A tyrosine sits where a helix of the target ends and the chain turns into a strand, and both chains of an antibody Fv reach toward it. The target is 50S ribosomal protein L17 from the Parcubacteria group. None of these binders has been made or assayed; structures and binding effects alike are computed.

Here is the target: MRHRKKRAILDRKSGPRTGLLRSLFRALITYGHITTTTARAKAVRAMAEKALSTASTPTLSHRRILIELTGSPQLVARTIETAKKYEHRNSGYIRIYRRMHRKGDGAQTVTVTLLHN

And here is the starting Fv: VH: EVQLQESGPSLVKPSQTLSLTCSVTGDSDSDDLWSWIRKFPGNKLEYMGYILDKETFYYHPSLKSRISITRDTSKNQYYLQLNSVTTEDTATYYCARLPLDYWGQGTSVTVSS VL: DIVLTQSPATLSVTPGDSVSLSCRASQSVGDYLHWYQQKSHESPRLLIKYASQLVSGIPSRFSGSGSGTDFTLSINSVETEDFGMYFCQQGRSPPITFGGGTKLEIK

This is the structural model for those sequences.
Amino acid sequence: MRHRKKRAILDRKSGPRTGLLRSLFRALITYGHITTTTARAKAVRAMAEKALSTASTPTLSHRRILIELTGSPQLVARTIETAKKYEHRNSGYIRIYRRMHRKGDGAQTVTVTLLHN
Amino acid sequence: EVQLQESGPSLVKPSQTLSLTCSVTGDSDSDDLWSWIRKFPGNKLEYMGYILDKETFYYHPSLKSRISITRDTSKNQYYLQLNSVTTEDTATYYCARLPLDYWGQGTSVTVSS
Amino acid sequence: DIVLTQSPATLSVTPGDSVSLSCRASQSVGDYLHWYQQKSHESPRLLIKYASQLVSGIPSRFSGSGSGTDFTLSINSVETEDFGMYFCQQGRSPPITFGGGTKLEIK
Repeated sequence: MRHRKKRAILDRKSGPRTGLLRSLFRALITYGHITTTTARAKAVRAMAEKALSTASTPTLSHRRILIELTGSPQLVARTIETAKKYEHRNSGYIRIYRRMHRKGDGAQTVTVTLLHN
Repeated sequence: EVQLQESGPSLVKPSQTLSLTCSVTGDSDSDDLWSWIRKFPGNKLEYMGYILDKETFYYHPSLKSRISITRDTSKNQYYLQLNSVTTEDTATYYCARLPLDYWGQGTSVTVSS
Repeated sequence: DIVLTQSPATLSVTPGDSVSLSCRASQSVGDYLHWYQQKSHESPRLLIKYASQLVSGIPSRFSGSGSGTDFTLSINSVETEDFGMYFCQQGRSPPITFGGGTKLEIK
């Protein structure tokens, strides 16, 4: 027998994890780079590759996808403008650069950056 | 609406550690990235770094051996520690939210014997 | 590091004048160039993002132009509340850097 009810609200945003990825993506688009752990860098790269690929053809349906993904119409507009700088690409917008290991915990720190135009 | 307030000592002796607190009130998101910036005498601005959490943070290379930026999510506070200060660390210190759209009032810190 | 050079260092004007402030980058920053105003005893305030996008709530007399390495902040008909420091900031490449500032002062 099931011990738990399904969530009642289907359009409710996820908690901290969704906000975390959105914050990392916002910083990446806003400043062109962000420094984090390898695991988070891979996650934000995946989000950024999807967002920039979608933004390369800014139809109404793609704008809706971007709003849902990013949670910010302002960030959608900036994402579309950023995607225009890669007119000969459909992928490969993001590079991850290895940095030094963090002291004491061994976690690898990397910098995620938009490729130079 | 987000409001930021810096607090800490206004005078620190050389070789000591400068410790500042940024207190955030209003509609903040626990996933926001928070920055420290300083303005030297002569109006030179330096971006010092940011924090999201213990896994996602950035320090300016010139400060990396001396700086620590931390947070306490239960208090909605963000902290700057700058070790081994000299008179060249005399500045007004600001906390701000990325993408630098909200800034604190700033706190003036003098490093002097 | 990308160096941002602002000129002039000081600009003295009478209210009602129109002015332009220059920011030049040591290498291309695309449109990752932002403008801030700082009045005496106040915190910096974001005016223009991405070279030319006016921030909500900023008066329309402010405008920005340029891309790559050469950028301009323009104020059409300076008002008395506009006097203060103006900084450009690049976000294209780490470390994030600011220009040295232009002081806008009353003649």

Numbering runs sequentially along each chain, and I mark binder residues as heavy or light. Our tyrosine is target Y31, touched by heavy L98, light Y32 and light I96. Heavy CDR-H2 lies against target L20, L24 and the strand from I34 to T37, while binder acids pair with target R26, R40, R78 and K85. Each variant is built on the best design so far, which I call the parent.

Variant heavy Y50A with light Y32D/R92Y/I96Y is predicted to lower affinity sharply. In the parent, heavy Y50 hydrogen-bonds to the backbone of target T35, and light Y32 bonds to the backbone of target I29 while covering T30 through G32. Both rings go, and new ones arrive in CDR-L3. No reliable pose emerges, so we cannot divide the blame.

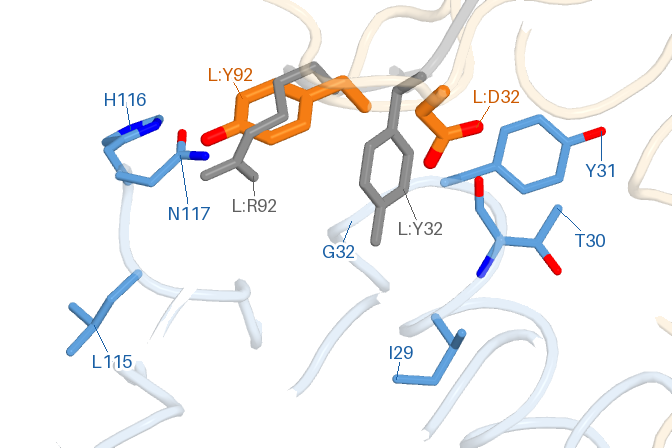
Light Y32D/R92Y overlaid on the parent's pose near target I29 to G32 and L115 to N117, with old side chains gray, new ones orange and target residues blue. In every panel, a dashed line is a polar contact in that particular model; only those that persist from model to model count as bonds in the text.

With heavy D53L, predicted binding goes far down. This CDR-H2 aspartate forms a salt bridge with target R40. Leucine is similar in shape but uncharged, and the model can no longer place the binder with confidence. Since the edit stands alone, I infer that the carboxylate matters here.

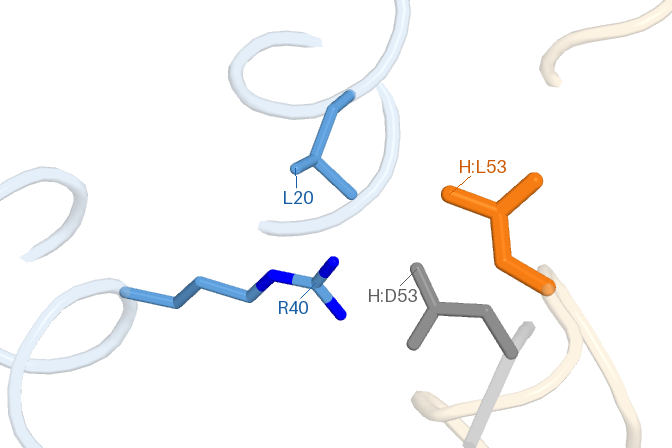
Heavy D53L beside target L20 and R40.

Now the edit is heavy D31L, and the modelled hold on the target is tighter. In CDR-H1, the aspartate rests on target S23 and hydrogen-bonds to it through the backbone. Leucine keeps that bond and settles against target G19 and L20, a nonpolar stretch of helix that plausibly suits it better than a charge. Elsewhere, light Q53 gains a hydrogen bond to target E81. This becomes the parent.

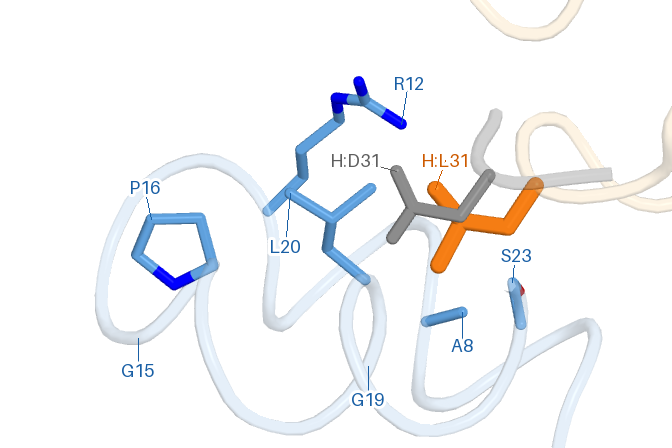
Heavy D31L with target G19, L20 and S23.

The heavy S28R/Y50A/T56D/P99L variant is expected to engage far less strongly than the parent. Heavy T56 normally nestles among target L24, I34 and T36, hydrogen-bonding to T36 and R40. Burying an aspartate there may be costly, as may losing the heavy Y50 bond to the strand, but without a dependable pose these remain guesses.

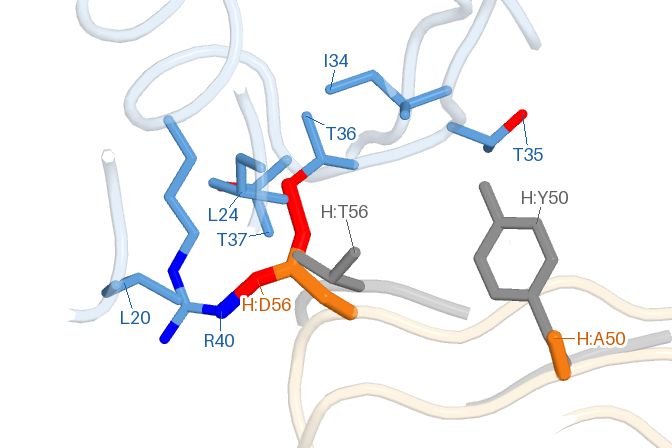
Heavy Y50A/T56D near target L24, I34 to T37, and R40.

Variant heavy D27W/S28Q/S30V/D53Q is computed to be strongly affinity-lowering, and its placement is uncertain. The three CDR-H1 positions have no lasting contact in the parent, whereas heavy D53 pairs with target R40. Glutamine can hydrogen-bond but brings no charge, which makes it my leading suspect, given what leucine does there.

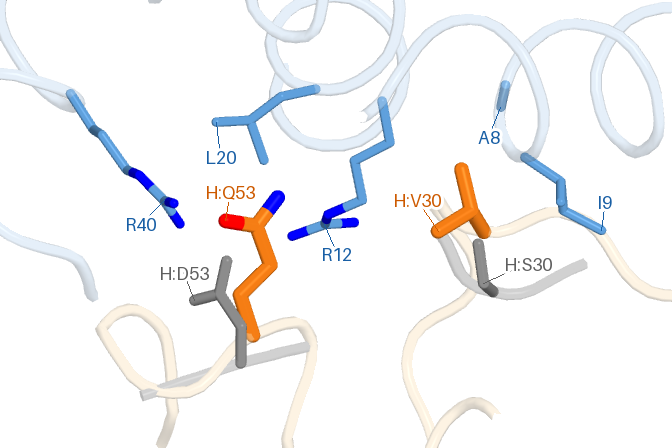
Heavy S30V/D53Q overlaid on the parent's pose near target I9, R12, L20 and R40.

For heavy T56V/L98W with light Y32W/I96D, predicted binding falls steeply, leaving no trustworthy pose. Valine lacks the hydroxyl that heavy T56 offers target T36 and R40. Tryptophan lacks that of light Y32, which in this parent bonds to target I29 and R78. Around target Y31, one aliphatic neighbour grows and another becomes charged. Any of these could hurt.

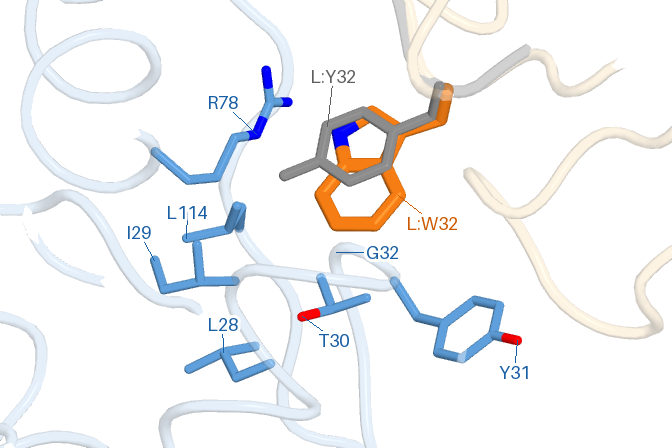
Light Y32W overlaid on the parent's pose among target I29 to G32, R78 and L114.

Take heavy L31K/L98G/P99L with light Q53T: the modelled hold is about as tight as before. Heavy K31 only grazes target S23, light T53 loses the bond to target E81, and light I96 leaves target Y31. In return, heavy G98 makes a backbone hydrogen bond to that tyrosine, heavy L33 moves against it, and light D31 leans on target K85. Heavy L99 keeps proline's contact with target T30. Gains and losses may cancel, and the parent stays.

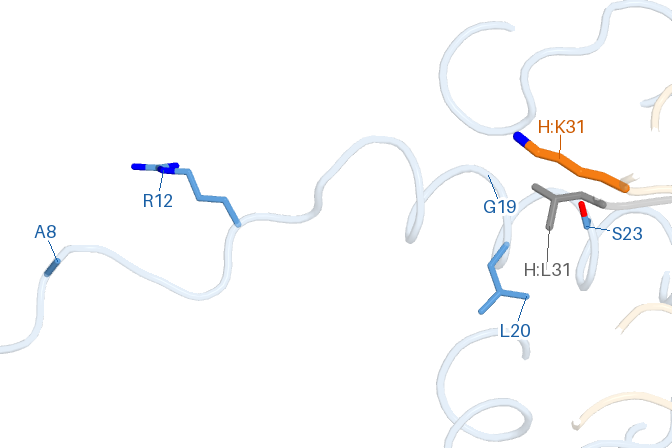
Heavy L31K beside target G19, L20 and S23.

The variant with heavy D27Q/F57W/L98I and light Y32V is predicted to engage much more weakly than the parent. Heavy D27 and F57 have little or no contact to lose, while heavy L98 touches target Y31. Valine at light 32 has neither tyrosine's reach across the helix end nor its hydroxyl. That is a plausible cause, though the edit is not isolated and the pose is unresolved.

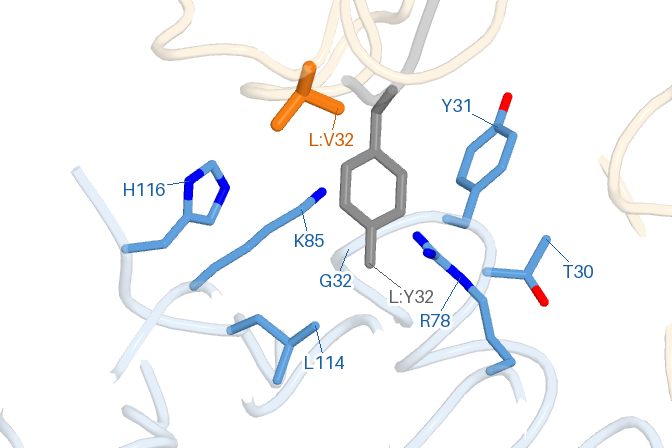
Light Y32V near target T30 to G32, R78 and L114.

Variant heavy L98Q comes out as affinity-lowering in the prediction. Glutamine in this CDR-H3 position still lies against target Y31, while heavy L31 slips off target L20. A polar amide may be a poorer partner for the ring in these surroundings, but the contacts do not settle the matter.

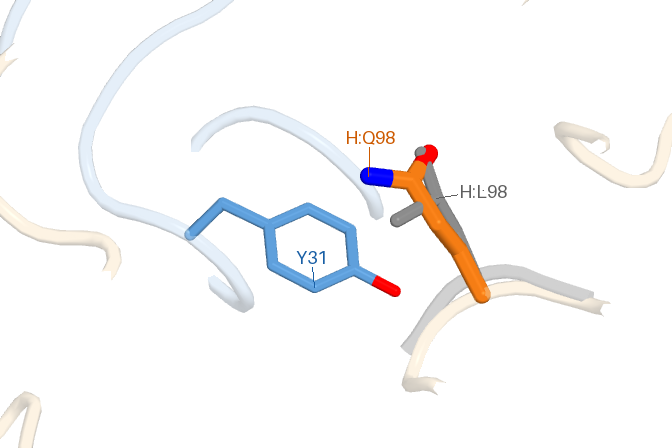
Heavy L98Q against target Y31.

With heavy K54A, computed binding stays roughly put. Although this position sits next to heavy D53 in CDR-H2, neither lysine nor alanine keeps in touch with the target, so there is presumably little to lose. The edit is not carried forward.

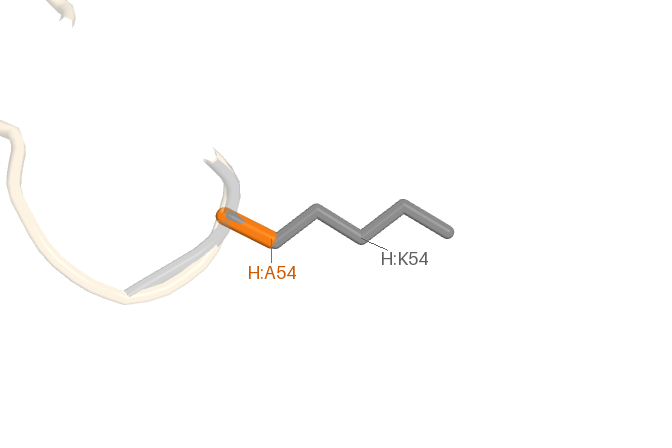
Heavy K54A, with no target residue near enough to draw.

The edit is heavy D32I, and the predicted hold is neither clearly tighter nor looser. The salt bridge to target R26 disappears, isoleucine finds no regular partner, and heavy L31 loses target L20. So salt bridges are apparently unequal: this one is dispensable, unlike the one from heavy D53. We keep the parent.

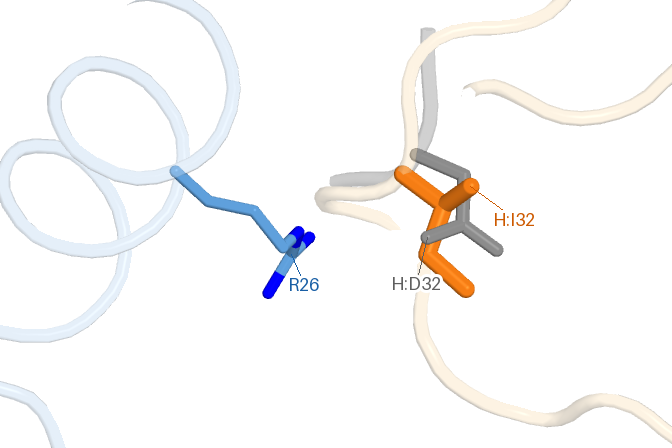
Heavy D32I beside target R26.

The variant with heavy D32V/L33V/L98Q and light Y50T is expected to engage far less strongly than the parent. Light Y50, in CDR-L2, bonds to the backbone of target T30 and lies against T30 and R78, a span threonine probably cannot cover. But heavy L98Q is already unfavorable alone, and no credible pose helps us separate the effects.

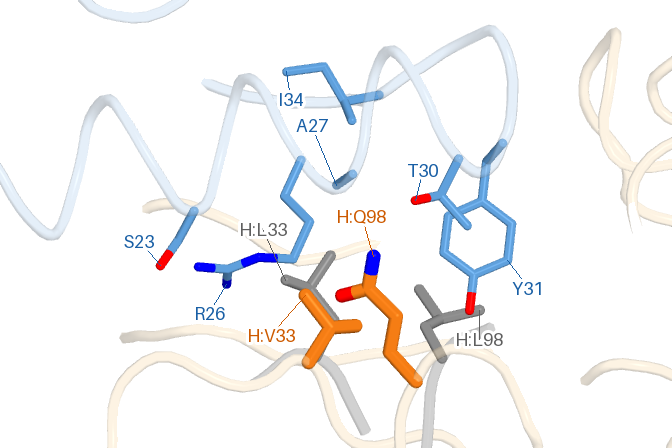
Heavy L33V/L98Q near target S23, A27, Y31 and I34.

Variant heavy D53R is predicted to lower affinity greatly, with no settled placement on the target. The parent's salt bridge to target R40 cannot survive this reversal. In the original pose two positive groups would be neighbours, so repulsion and extra bulk may compound the loss.

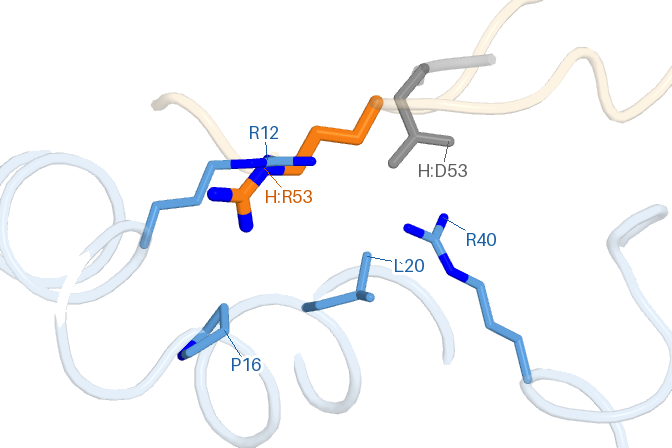
Heavy D53R overlaid on the parent's pose near target R12, P16, L20 and R40.

For heavy S30T, modelled binding hardly moves. Neither serine nor threonine makes a persistent contact from this spot in CDR-H1. Heavy F57 picks up a backbone hydrogen bond to target R102, without evident benefit, and the parent is unchanged.

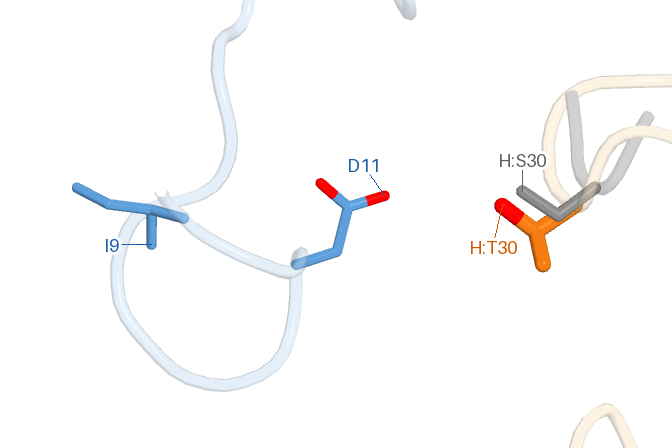
Heavy S30T near target I9 and D11.

Take heavy S30T/L31I/D53N with light S28T: the computed hold is much looser, and the pose is in doubt. Both serines lack stable contacts, while isoleucine reshapes the side chain lying on target G19 and L20. Asparagine nearly copies aspartate's shape without its charge, so the result fits a need for the bridge to target R40, without proving it.

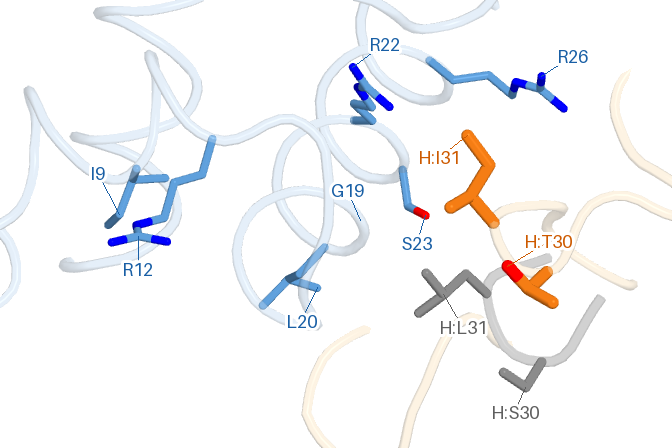
Heavy S30T/L31I near target G19, L20, S23 and R26.

The heavy S28T/Y50N/D53H/Y58Q variant is predicted to engage far more weakly than the parent. Heavy Y50 and Y58 both meet target T35, through a hydrogen bond and through packing respectively, and both give way to smaller amides. A mostly neutral histidine replaces the acid facing target R40. No convincing complex forms, perhaps because so much of CDR-H2 is disturbed together.

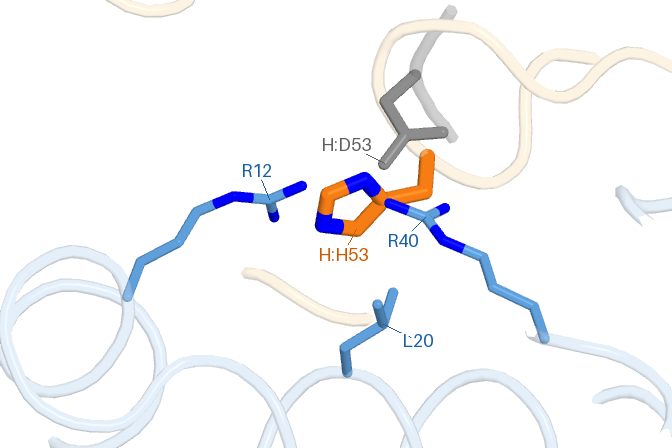
Heavy D53H overlaid on the parent's pose near target R12, L20 and R40.

Variant heavy D32I/L98Q/P99L with light G91T is predicted to enhance affinity, and becomes the parent. Light T91, in CDR-L3, keeps glycine's backbone bond to target H33, and now also presses against target Y31 and hydrogen-bonds to its backbone. Heavy L99 extends proline's contact with target T30 to Y31, where heavy Q98 remains. Heavy I32 gives up the salt bridge and merely brushes target R26. Elsewhere, heavy L33 joins in around the tyrosine, and heavy L52 reaches target L24.

Fuller enclosure of target Y31 is a reasonable explanation, but no single edit can take the credit. Notice that heavy D32I alone is neutral and heavy L98Q alone is unfavorable, so the glutamine may either suit its new neighbours or be a cost they outweigh.

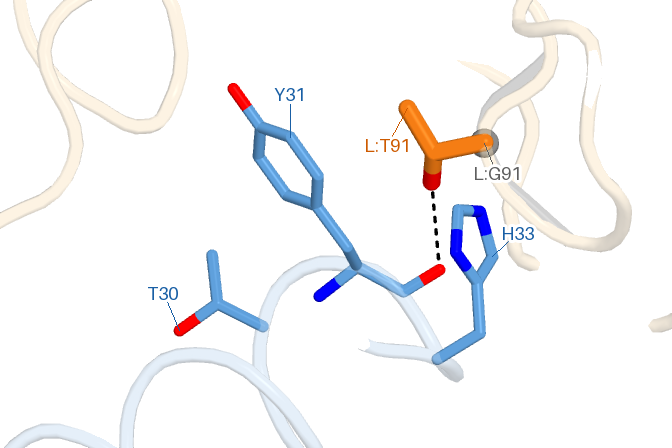
Light G91T with target T30, Y31 and H33.

That is our best design overall, carrying heavy D31L/D32I/L98Q/P99L and light G91T. It is predicted to bind far better than the start, though its modelled interface is only moderately certain.

Here is its sequence: VH: EVQLQESGPSLVKPSQTLSLTCSVTGDSDSLILWSWIRKFPGNKLEYMGYILDKETFYYHPSLKSRISITRDTSKNQYYLQLNSVTTEDTATYYCARQLLDYWGQGTSVTVSS VL: DIVLTQSPATLSVTPGDSVSLSCRASQSVGDYLHWYQQKSHESPRLLIKYASQLVSGIPSRFSGSGSGTDFTLSINSVETEDFGMYFCQQTRSPPITFGGGTKLEIK

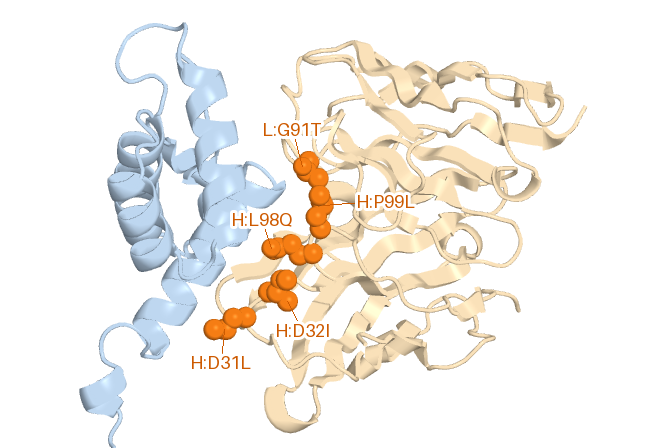
The whole final complex, with the target pale blue, the binder pale orange and side chains that differ from the start as orange spheres.

So what does this target want? Most clearly, the predictions favor an aspartate at heavy 53 facing target R40, in a loop where heavy E55 and T56 also meet that arginine. They favor a nonpolar leucine over aspartate at heavy 31, beside target G19. And they favor a close wrapping of target Y31, achieved here by a combination that includes leucine at heavy 99 and threonine at light 91.

They also favor keeping the tyrosines at heavy 50, light 32 and light 50, which combine packing with hydrogen bonds to the target's backbone, and the small hydroxyl-bearing heavy T56, although that evidence comes entirely from combined edits. Heavy 30, 32 and 54 tolerate the single replacements tried. What the predictions warn against is neutralizing or reversing the charge at heavy 53, putting glutamine at heavy 98 on its own, and replacing those tyrosines along with other interface residues.